# Fitting an antibody Fv to UPF0145 protein W823_26935

The binder covers a surface of the Actinomycetes UPF0145 protein W823_26935 formed by its N-terminal loop, one helix and the neighbouring strands. All structures and outcomes here come from a model, so they are plausible but untested predictions.

Target: MMGRRRIVSFMIIVTTNDIPGYRITYTFGECFGLTVRSRNIGSNLGAGFKAMAGGELKGVTQLLHDCRQEALQRLATEAQQRGANAVVAFRFETTEFGGTGIEVCAYGTAVGVEALPGTTPPA

Starting antibody: VH: EVQLVESGPGLVKPSETLSLTCTVSRFSVRNFSQTWIRQPPGKGLEWIGGIDPRGDTYYSSWAKSRVTISVDTSKNQFSLKLSSVTAADTAVYYCARVLSSYFGPSASIDLWGQGTLVTVSS VL: DIQMTQSPSSLSASVGDRVTITCQSIKSADDISVGWYQQKPGKAPKLLIYEASNLLSGVPSRFSGSGSGTDFTLTISSLQPEDFATYYCAGYDSDTDLFTFGQGTKVEIK

Co-folded model of the target and the binder:
Amino acid sequence: MMGRRRIVSFMIIVTTNDIPGYRITYTFGECFGLTVRSRNIGSNLGAGFKAMAGGELKGVTQLLHDCRQEALQRLATEAQQRGANAVVAFRFETTEFGGTGIEVCAYGTAVGVEALPGTTPPA
Amino acid sequence: EVQLVESGPGLVKPSETLSLTCTVSRFSVRNFSQTWIRQPPGKGLEWIGGIDPRGDTYYSSWAKSRVTISVDTSKNQFSLKLSSVTAADTAVYYCARVLSSYFGPSASIDLWGQGTLVTVSS
Amino acid sequence: DIQMTQSPSSLSASVGDRVTITCQSIKSADDISVGWYQQKPGKAPKLLIYEASNLLSGVPSRFSGSGSGTDFTLTISSLQPEDFATYYCAGYDSDTDLFTFGQGTKVEIK
Repeated sequence: MMGRRRIVSFMIIVTTNDIPGYRITYTFGECFGLTVRSRNIGSNLGAGFKAMAGGELKGVTQLLHDCRQEALQRLATEAQQRGANAVVAFRFETTEFGGTGIEVCAYGTAVGVEALPGTTPPA
Repeated sequence: EVQLVESGPGLVKPSETLSLTCTVSRFSVRNFSQTWIRQPPGKGLEWIGGIDPRGDTYYSSWAKSRVTISVDTSKNQFSLKLSSVTAADTAVYYCARVLSSYFGPSASIDLWGQGTLVTVSS
Repeated sequence: DIQMTQSPSSLSASVGDRVTITCQSIKSADDISVGWYQQKPGKAPKLLIYEASNLLSGVPSRFSGSGSGTDFTLTISSLQPEDFATYYCAGYDSDTDLFTFGQGTKVEIK
């Protein structure tokens, strides 16, 4: 067990409806974090040919990765501002926005949880 | 609506102990780390210290010898005691909530009480 | 404790101006997290930006932040009447769990 003491609190975000070892004590309702990024594909024509051949589009992969991290961070911040220490039933939703952008939404149910006896908080 | 409220004596005599309580509503002190900040009149913000949900405390270097921060989860409160006060300890004292980053160990102070002035004077 | 050196200590500007405030730390951005706070007279500070560049929900988009190495910047792209206030940076050191505020920057109407 990595028992690092920190003033930071760990937000627990899961895709399940419950968190093993924890009890949900109240709900704050739905919560989401959004980001929209320009789909600036630097190798525009080359990227299209690589997608047709099945190769990885590393510029687009990095863009989507960054968008997901940003959306997830925003979800966690919004949940905390409501008073939650966890998000359950977390999901991503992605959509092309305006034909030239990518929207990423991270959403879930913001809840308060407390550890059951004998549960070790995540590190 | 107000979610953190500082309370305690507004006047403290030199050499005595300054004692403040923060009453928290709309969120649980068991779920967030809390902190105290002060601001001498006309001067900048000065971080004092904080307390996490497990009860572990963290202090600025000047505060370690004089400050005790504690939490009472049953009352949803946390408190500050500052011993051996002088006129230099006259300030507005704020209690506040710590906002934590999801990716990596990062923190900011997102929700602040209105502040209470404590004057150290004979 | 880390040191946060903020500059300038004050500035005068007009509505519509671009305003830039800087904050320097002894530690690099890899080891600290910088937040930016706005304080109006008689009121508590208000968090604007966390982790150097992340705008808190509800904060106007004219505010932005950046950080590289030991240098961190708050920018107001087009100053509005409600932006005349004192601004503070604060660094959080993840190795020690300590916060330190810069000395503040007063933004005044010209």

Numbering runs sequentially along each chain, without an antibody numbering scheme. Each candidate is made from, and compared with, the best so far: the working design.

## The heavy-chain loops

What happens with heavy-chain Phe32→Ile, Leu99→Phe and Ser101→Thr?

Result: The candidate scores far below the working design and cannot be placed reliably. Originally, heavy-chain Phe32 rests on target Gln80, Gly83 and Ala84, and Leu99 on target Thr77 and Gln80. Reshaping both may spoil the fit around the helix end.

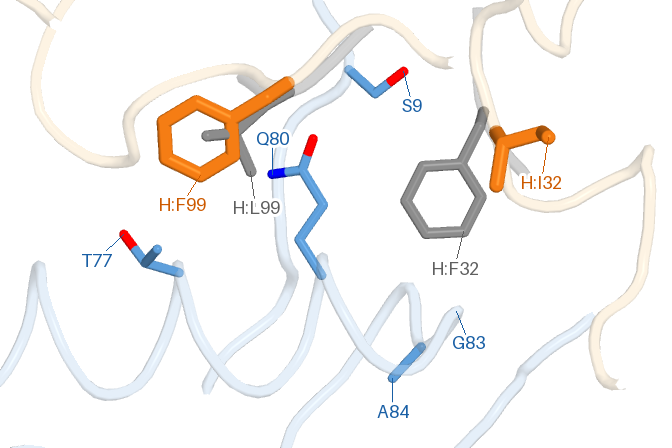
Heavy-chain Phe32→Ile and Leu99→Phe near target Thr77, Gln80 and Gly83, with old side chains gray, new ones orange and target residues blue. Only one of the repeated predictions is pictured each time, with dashes for its possible hydrogen bonds; the discussion ignores those that don't recur across predictions.

How do heavy-chain Ser33→Met, Arg54→Glu, Arg97→Leu and Tyr102→Thr fare?

Result: Predicted binding is much weaker, with no dependable pose. Leucine cannot reproduce heavy-chain Arg97's hydrogen bonds to the backbone of target Gln80 and Gln81. Threonine is probably too small to replace heavy-chain Tyr102 against target Met11, Ile13, Leu72 and Ala76.

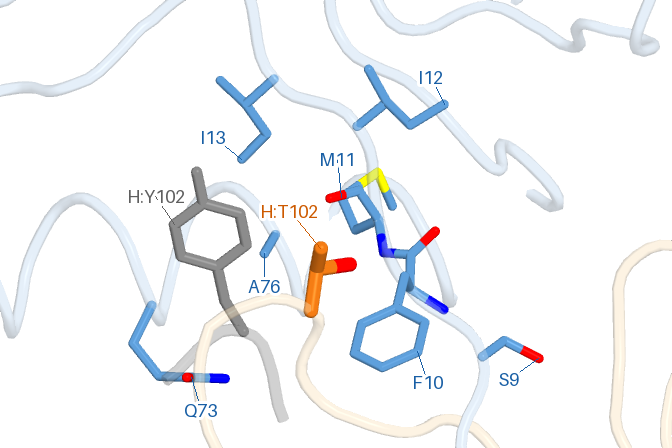
Heavy-chain Tyr102→Thr, laid onto the earlier pose, near target Met11, Ile13 and Ala76.

What about heavy-chain Asn31→Val with Tyr102→Phe?

Result: The pair is predicted to destabilize the complex greatly, leaving its arrangement uncertain. Valine lacks the amide with which heavy-chain Asn31 hydrogen-bonds to target Asn85. Phenylalanine keeps the ring but drops the hydroxyl; either loss could matter.

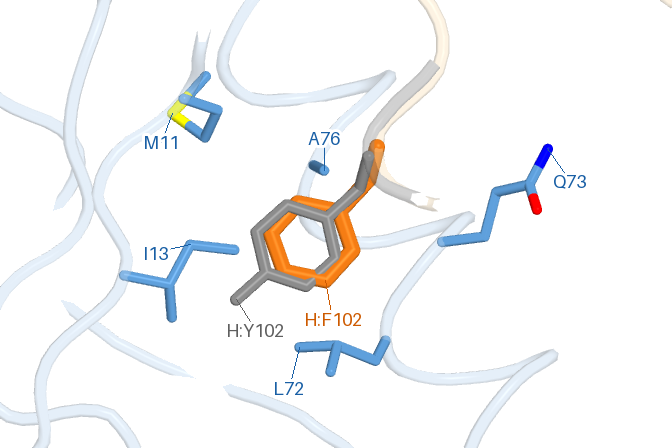
Heavy-chain Tyr102→Phe beside target Met11, Ile13 and Leu72.

What follows from heavy-chain Arg30→Lys, Phe32→Ser, Phe103→Trp and Ser106→Met?

Result: The modelled interaction gets much weaker, and no convincing pose emerges. Serine gives up the ring at the helix end, while tryptophan may crowd target Gln69, Leu72 and Gln73, where heavy-chain Phe103 sits.

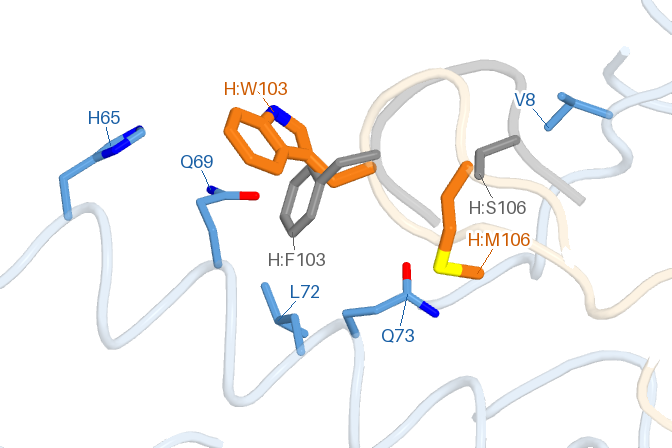
Heavy-chain Phe103→Trp and Ser106→Met near target Val8, Gln69, Leu72 and Gln73.

## The helix face and its flanks

How does a candidate with heavy-chain Arg97→Lys, Ser100→Phe and Tyr102→Phe, plus light-chain Leu56→Ile, compare?

Result: It scores far below the working design. Heavy-chain Phe102 and light-chain Ile56 retain their predecessors' contacts, but heavy-chain Lys97 bonds to target Gln80 without reaching Gln81. Heavy-chain Phe100 leans on target Ile7, abandoning serine's hydrogen bond to the Ser9 backbone. Other bonds to that loop's backbone vanish too, apparently outweighing new salt bridges to target Arg4 and Arg5.

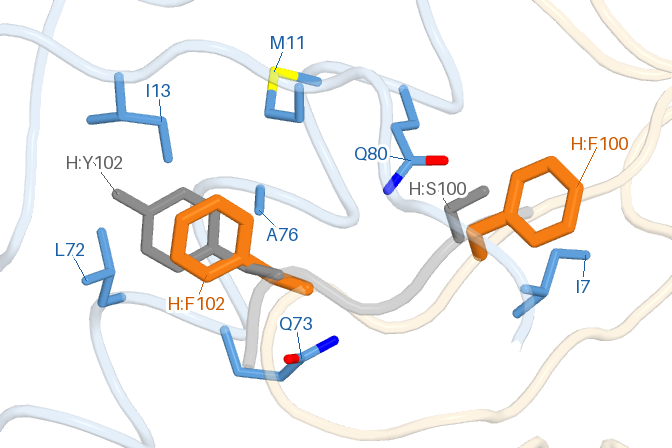
Heavy-chain Tyr102→Phe and Ser100→Phe near target Ile7, Met11, Leu72 and Gln80.

What do heavy-chain Asn31→Met, Ser33→Phe and Asp110→Thr do?

Result: The candidate is predicted to bind more weakly. Heavy-chain Met31 still touches target Asn85 but loses the hydrogen bond, and Phe33 only grazes target Ile7, whose backbone the serine bonds to. Fresh packing elsewhere seemingly fails to compensate.

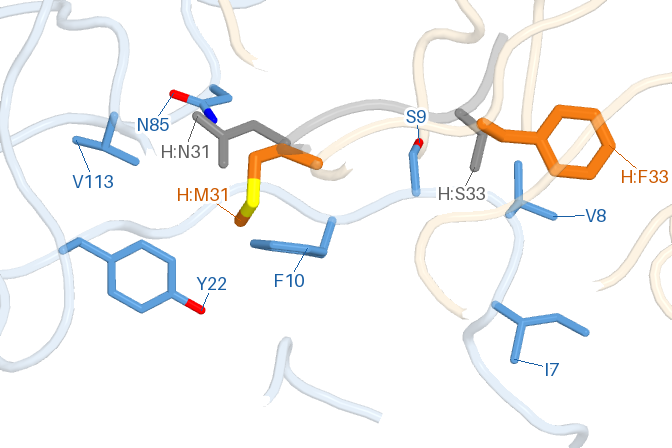
Heavy-chain Asn31→Met and Ser33→Phe near target Ile7 and Asn85, with the old binder laid onto the new pose.

What comes of heavy-chain Leu99→Pro with light-chain Ser94→Asp?

Result: Predicted binding is far weaker, and the pose is unresolved. Proline restricts the backbone and might distort CDR-H3 where leucine meets target Thr77 and Gln80. Light-chain Ser94 only brushes target Arg4 to begin with.

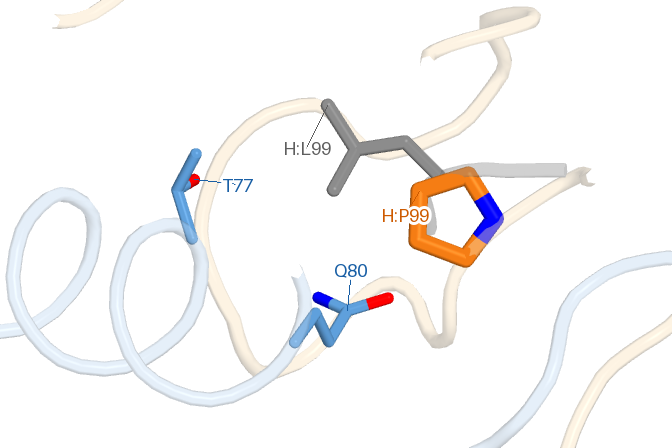
Heavy-chain Leu99→Pro, laid onto the earlier pose, beside target Thr77 and Gln80.

How does heavy-chain Tyr102→Phe fare alongside light-chain Tyr50→Gly?

Result: These swaps are predicted to destabilize the complex severely, with no trustworthy placement. Glycine removes the framework side chain that lies against and hydrogen-bonds to target Thr77. The phenylalanine swap again has company, so its own cost remains unknown.

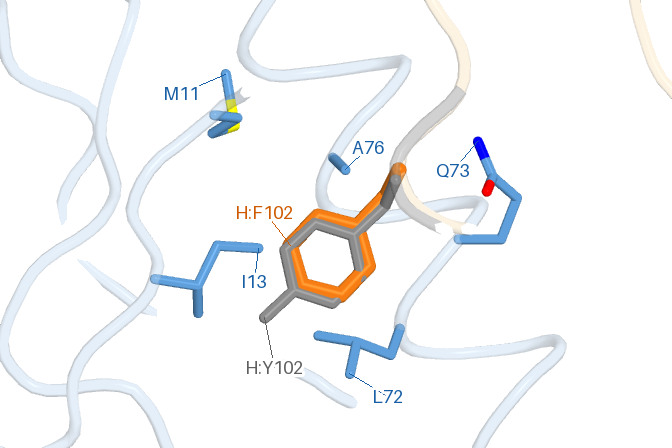
Heavy-chain Tyr102→Phe among target Met11, Ile13, Leu72 and Ala76.

What happens with heavy-chain Leu99→Ile and Ser101→Gly?

Result: The candidate scores above the working design and replaces it. Isoleucine keeps leucine's contact with target Gln80 but leaves Thr77, glycine gives up a faint touch on target Gln73, and heavy-chain Arg97 now nestles against target Gln81. These contacts do not clearly explain the gain; glycine may let the loop settle more comfortably.

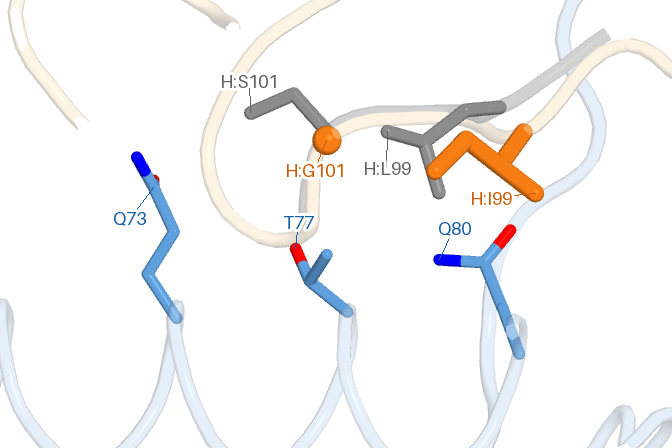
Heavy-chain Leu99→Ile and Ser101→Gly near target Gln73, Thr77 and Gln80.

What about heavy-chain Arg26→Glu, Ile99→Gly and Ser100→Ala, with light-chain Tyr50→Arg?

Result: The modelled interaction gets far weaker, and the binder finds no reliable position. Glycine strips away the side chain against target Gln80, and alanine lacks the hydroxyl that bonds to the backbone of target Ser9. Both plausibly loosen CDR-H3.

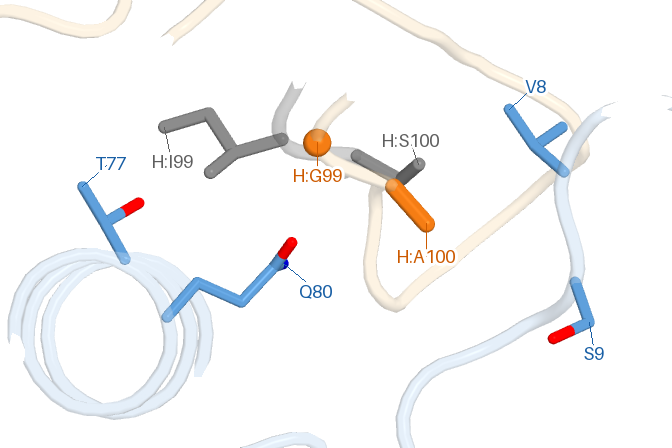
Heavy-chain Ser100→Ala and Ile99→Gly near target Val8, Ser9 and Gln80.

## The N-terminal loop and the helix end

How do heavy-chain Ser100→Asp, Phe103→Ile and Gly104→Arg, with light-chain Ser94→Ala, compare?

Result: The candidate is predicted to bind more tightly and becomes the working design. Heavy-chain Asp100 hydrogen-bonds to target Ser9 and the Phe10 backbone. Heavy-chain Ile103 preserves the helix packing and adds a bond from its own backbone to target Gln73; the other swapped residues make only glancing contact. CDR-H2 now packs against target Phe10, while heavy-chain Ser33 releases target Ile7. This rearranged grip may explain the gain.

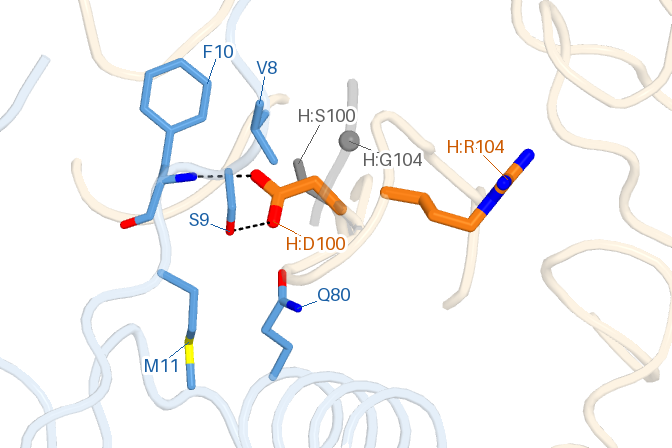
Heavy-chain Ser100→Asp and Gly104→Arg near target Val8, Ser9, Phe10 and Gln80.

What follows from heavy-chain Phe32→His with light-chain Tyr50→Leu and Ala94→Val?

Result: Predicted binding is stronger, and all three swaps are carried forward. Histidine keeps a ring against target Gln80 and Gly83 and adds hydrogen bonds to their backbone, which probably suits the exposed carbonyls at a helix end. Heavy-chain Asn31 also bonds to target Gly83, though Arg97 loses its bond to target Gln80. Light-chain Leu50 and Val94 scarcely reach the target.

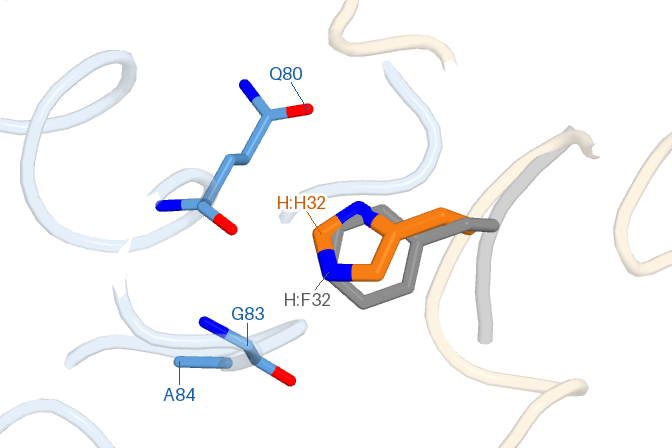
Heavy-chain Phe32→His beside target Gln80, Gly83 and Ala84.

What do heavy-chain Asn31→Ile, Ser33→Leu, Gly101→Asn and Asp110→Ser do?

Result: The candidate scores well below the working design, a large drop. Heavy-chain Ile31 rests on target Asn85 and Val113 but forfeits asparagine's hydrogen bonds, while His32 leaves target Gln80. A new bond from heavy-chain Asn101 to target Gln73 appears insufficient to offset this.

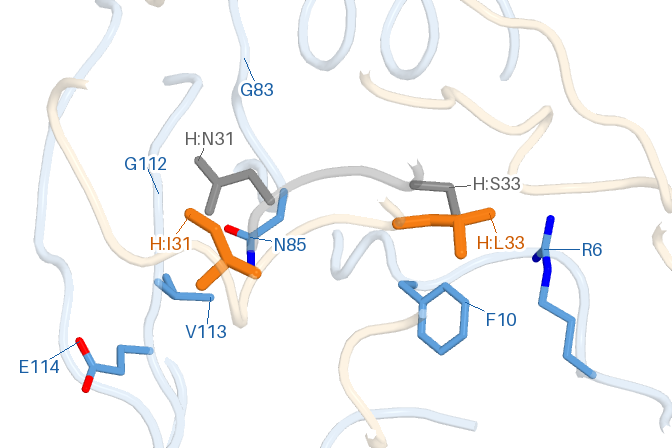
Heavy-chain Asn31→Ile and Ser33→Leu near target Phe10, Gly83, Asn85 and Val113.

How do heavy-chain His32→Asn and Asp100→Ser, with light-chain Asp31→Gln, fare?

Result: The modelled interaction gets much weaker. Heavy-chain Asn32 hardly reaches target Gln80, suggesting that polarity without a ring is not enough. Heavy-chain Ser100 trades the bonds to target Ser9 and Phe10 for one to the Ile7 backbone. The light-chain position makes no lasting contact either way.

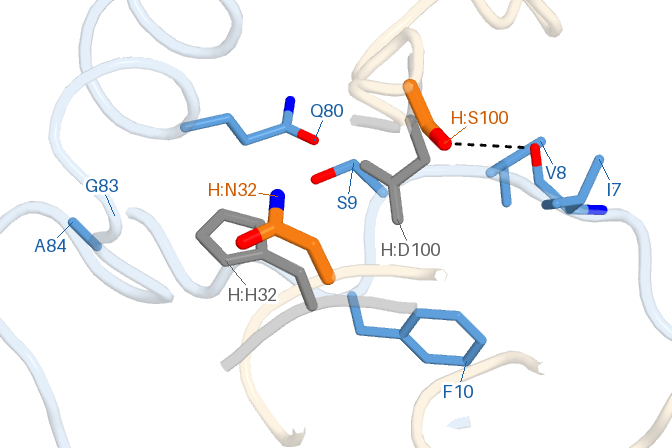
Heavy-chain Asp100→Ser and His32→Asn near target Ile7, Ser9, Phe10 and Gln80.

What comes of heavy-chain Asp52→Glu, Asp56→Ser and Arg97→Gly, plus light-chain Tyr92→Ile?

Result: The candidate is predicted to bind far more weakly, and its pose is uncertain. Glycine erases the arginine side chain that holds target Gln81, and lengthening heavy-chain Asp52 could disturb its fit against target Phe10.

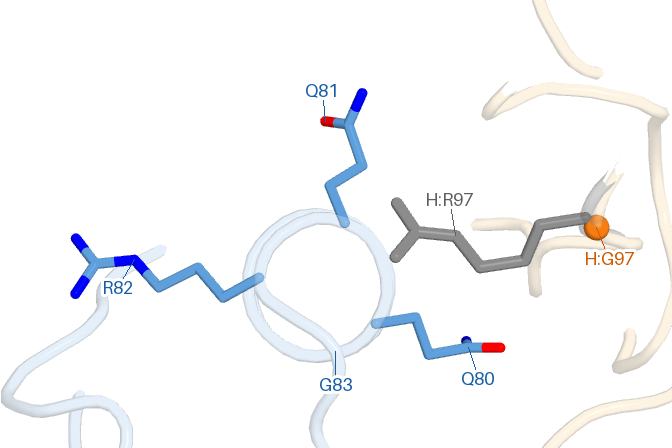
Heavy-chain Arg97→Gly, laid onto the earlier pose, near target Gln80, Gln81 and Arg82.

What happens with heavy-chain Ile99→Leu and Asp100→Ser, plus light-chain Val94→Asp?

Result: The candidate scores below the working design. Leucine touches target Gln81 as well as Gln80, and light-chain Asp94 forms a salt bridge with target Arg6. However, the pose shifts back toward target Ile7, and both heavy-chain position 100 and CDR-H2 lose contacts with target Phe10, which may cost more.

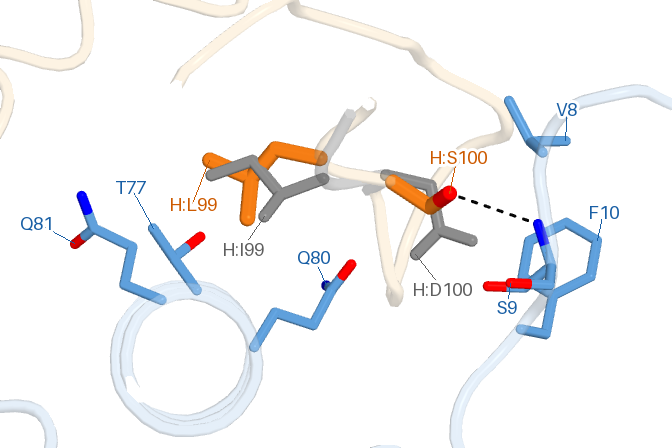
Heavy-chain Asp100→Ser and Ile99→Leu near target Ser9, Phe10, Gln80 and Gln81.

## The whole interface

The best design overall scores far above the start and has a confidently modelled interface. It carries heavy-chain His32, Ile99, Asp100, Gly101, Ile103 and Arg104, with light-chain Leu50 and Val94.

Final design: VH: EVQLVESGPGLVKPSETLSLTCTVSRFSVRNHSQTWIRQPPGKGLEWIGGIDPRGDTYYSSWAKSRVTISVDTSKNQFSLKLSSVTAADTAVYYCARVIDGYIRPSASIDLWGQGTLVTVSS VL: DIQMTQSPSSLSASVGDRVTITCQSIKSADDISVGWYQQKPGKAPKLLILEASNLLSGVPSRFSGSGSGTDFTLTISSLQPEDFATYYCAGYDVDTDLFTFGQGTKVEIK

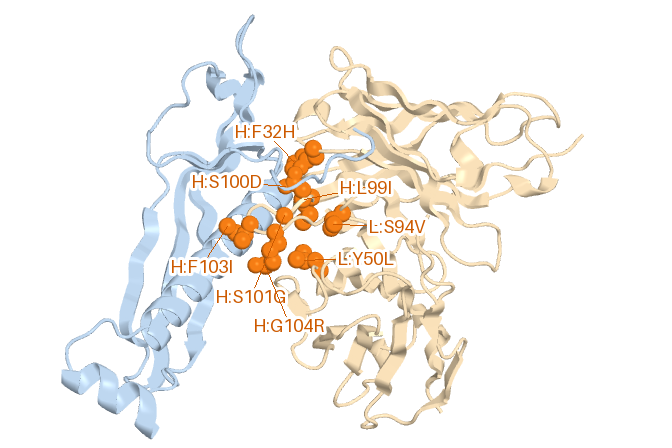
The final complex, with the target pale blue, the binder pale orange and side chains that differ from the start as orange spheres.

Because swaps always come in groups, individual preferences are inferences. Around the target's helix end, the predictions favor hydrogen-bonding side chains: heavy-chain Asn31 for Gly83 and Asn85, the His32 ring for Gln80 and Gly83, and the long Arg97 for Gln81.

Along the helix, they favor aliphatic heavy-chain Ile99 and Ile103, with flexible Gly101 between them and Tyr102 covering target Met11, Ile13, Leu72 and Ala76. At the N-terminal loop, they favor heavy-chain Asp100 bonding to target Ser9 and Phe10, with CDR-H2 resting on Phe10. Salt bridges from heavy-chain Arg104 to target Glu70 and light-chain Asp97 to target Arg6 complete the modelled interface.

On the heavy chain, the predictions argue against hydrophobic residues at 31, bulk at 33, losing the ring at 32, replacing Arg97 or Tyr102, and proline, glycine or phenylalanine at 99.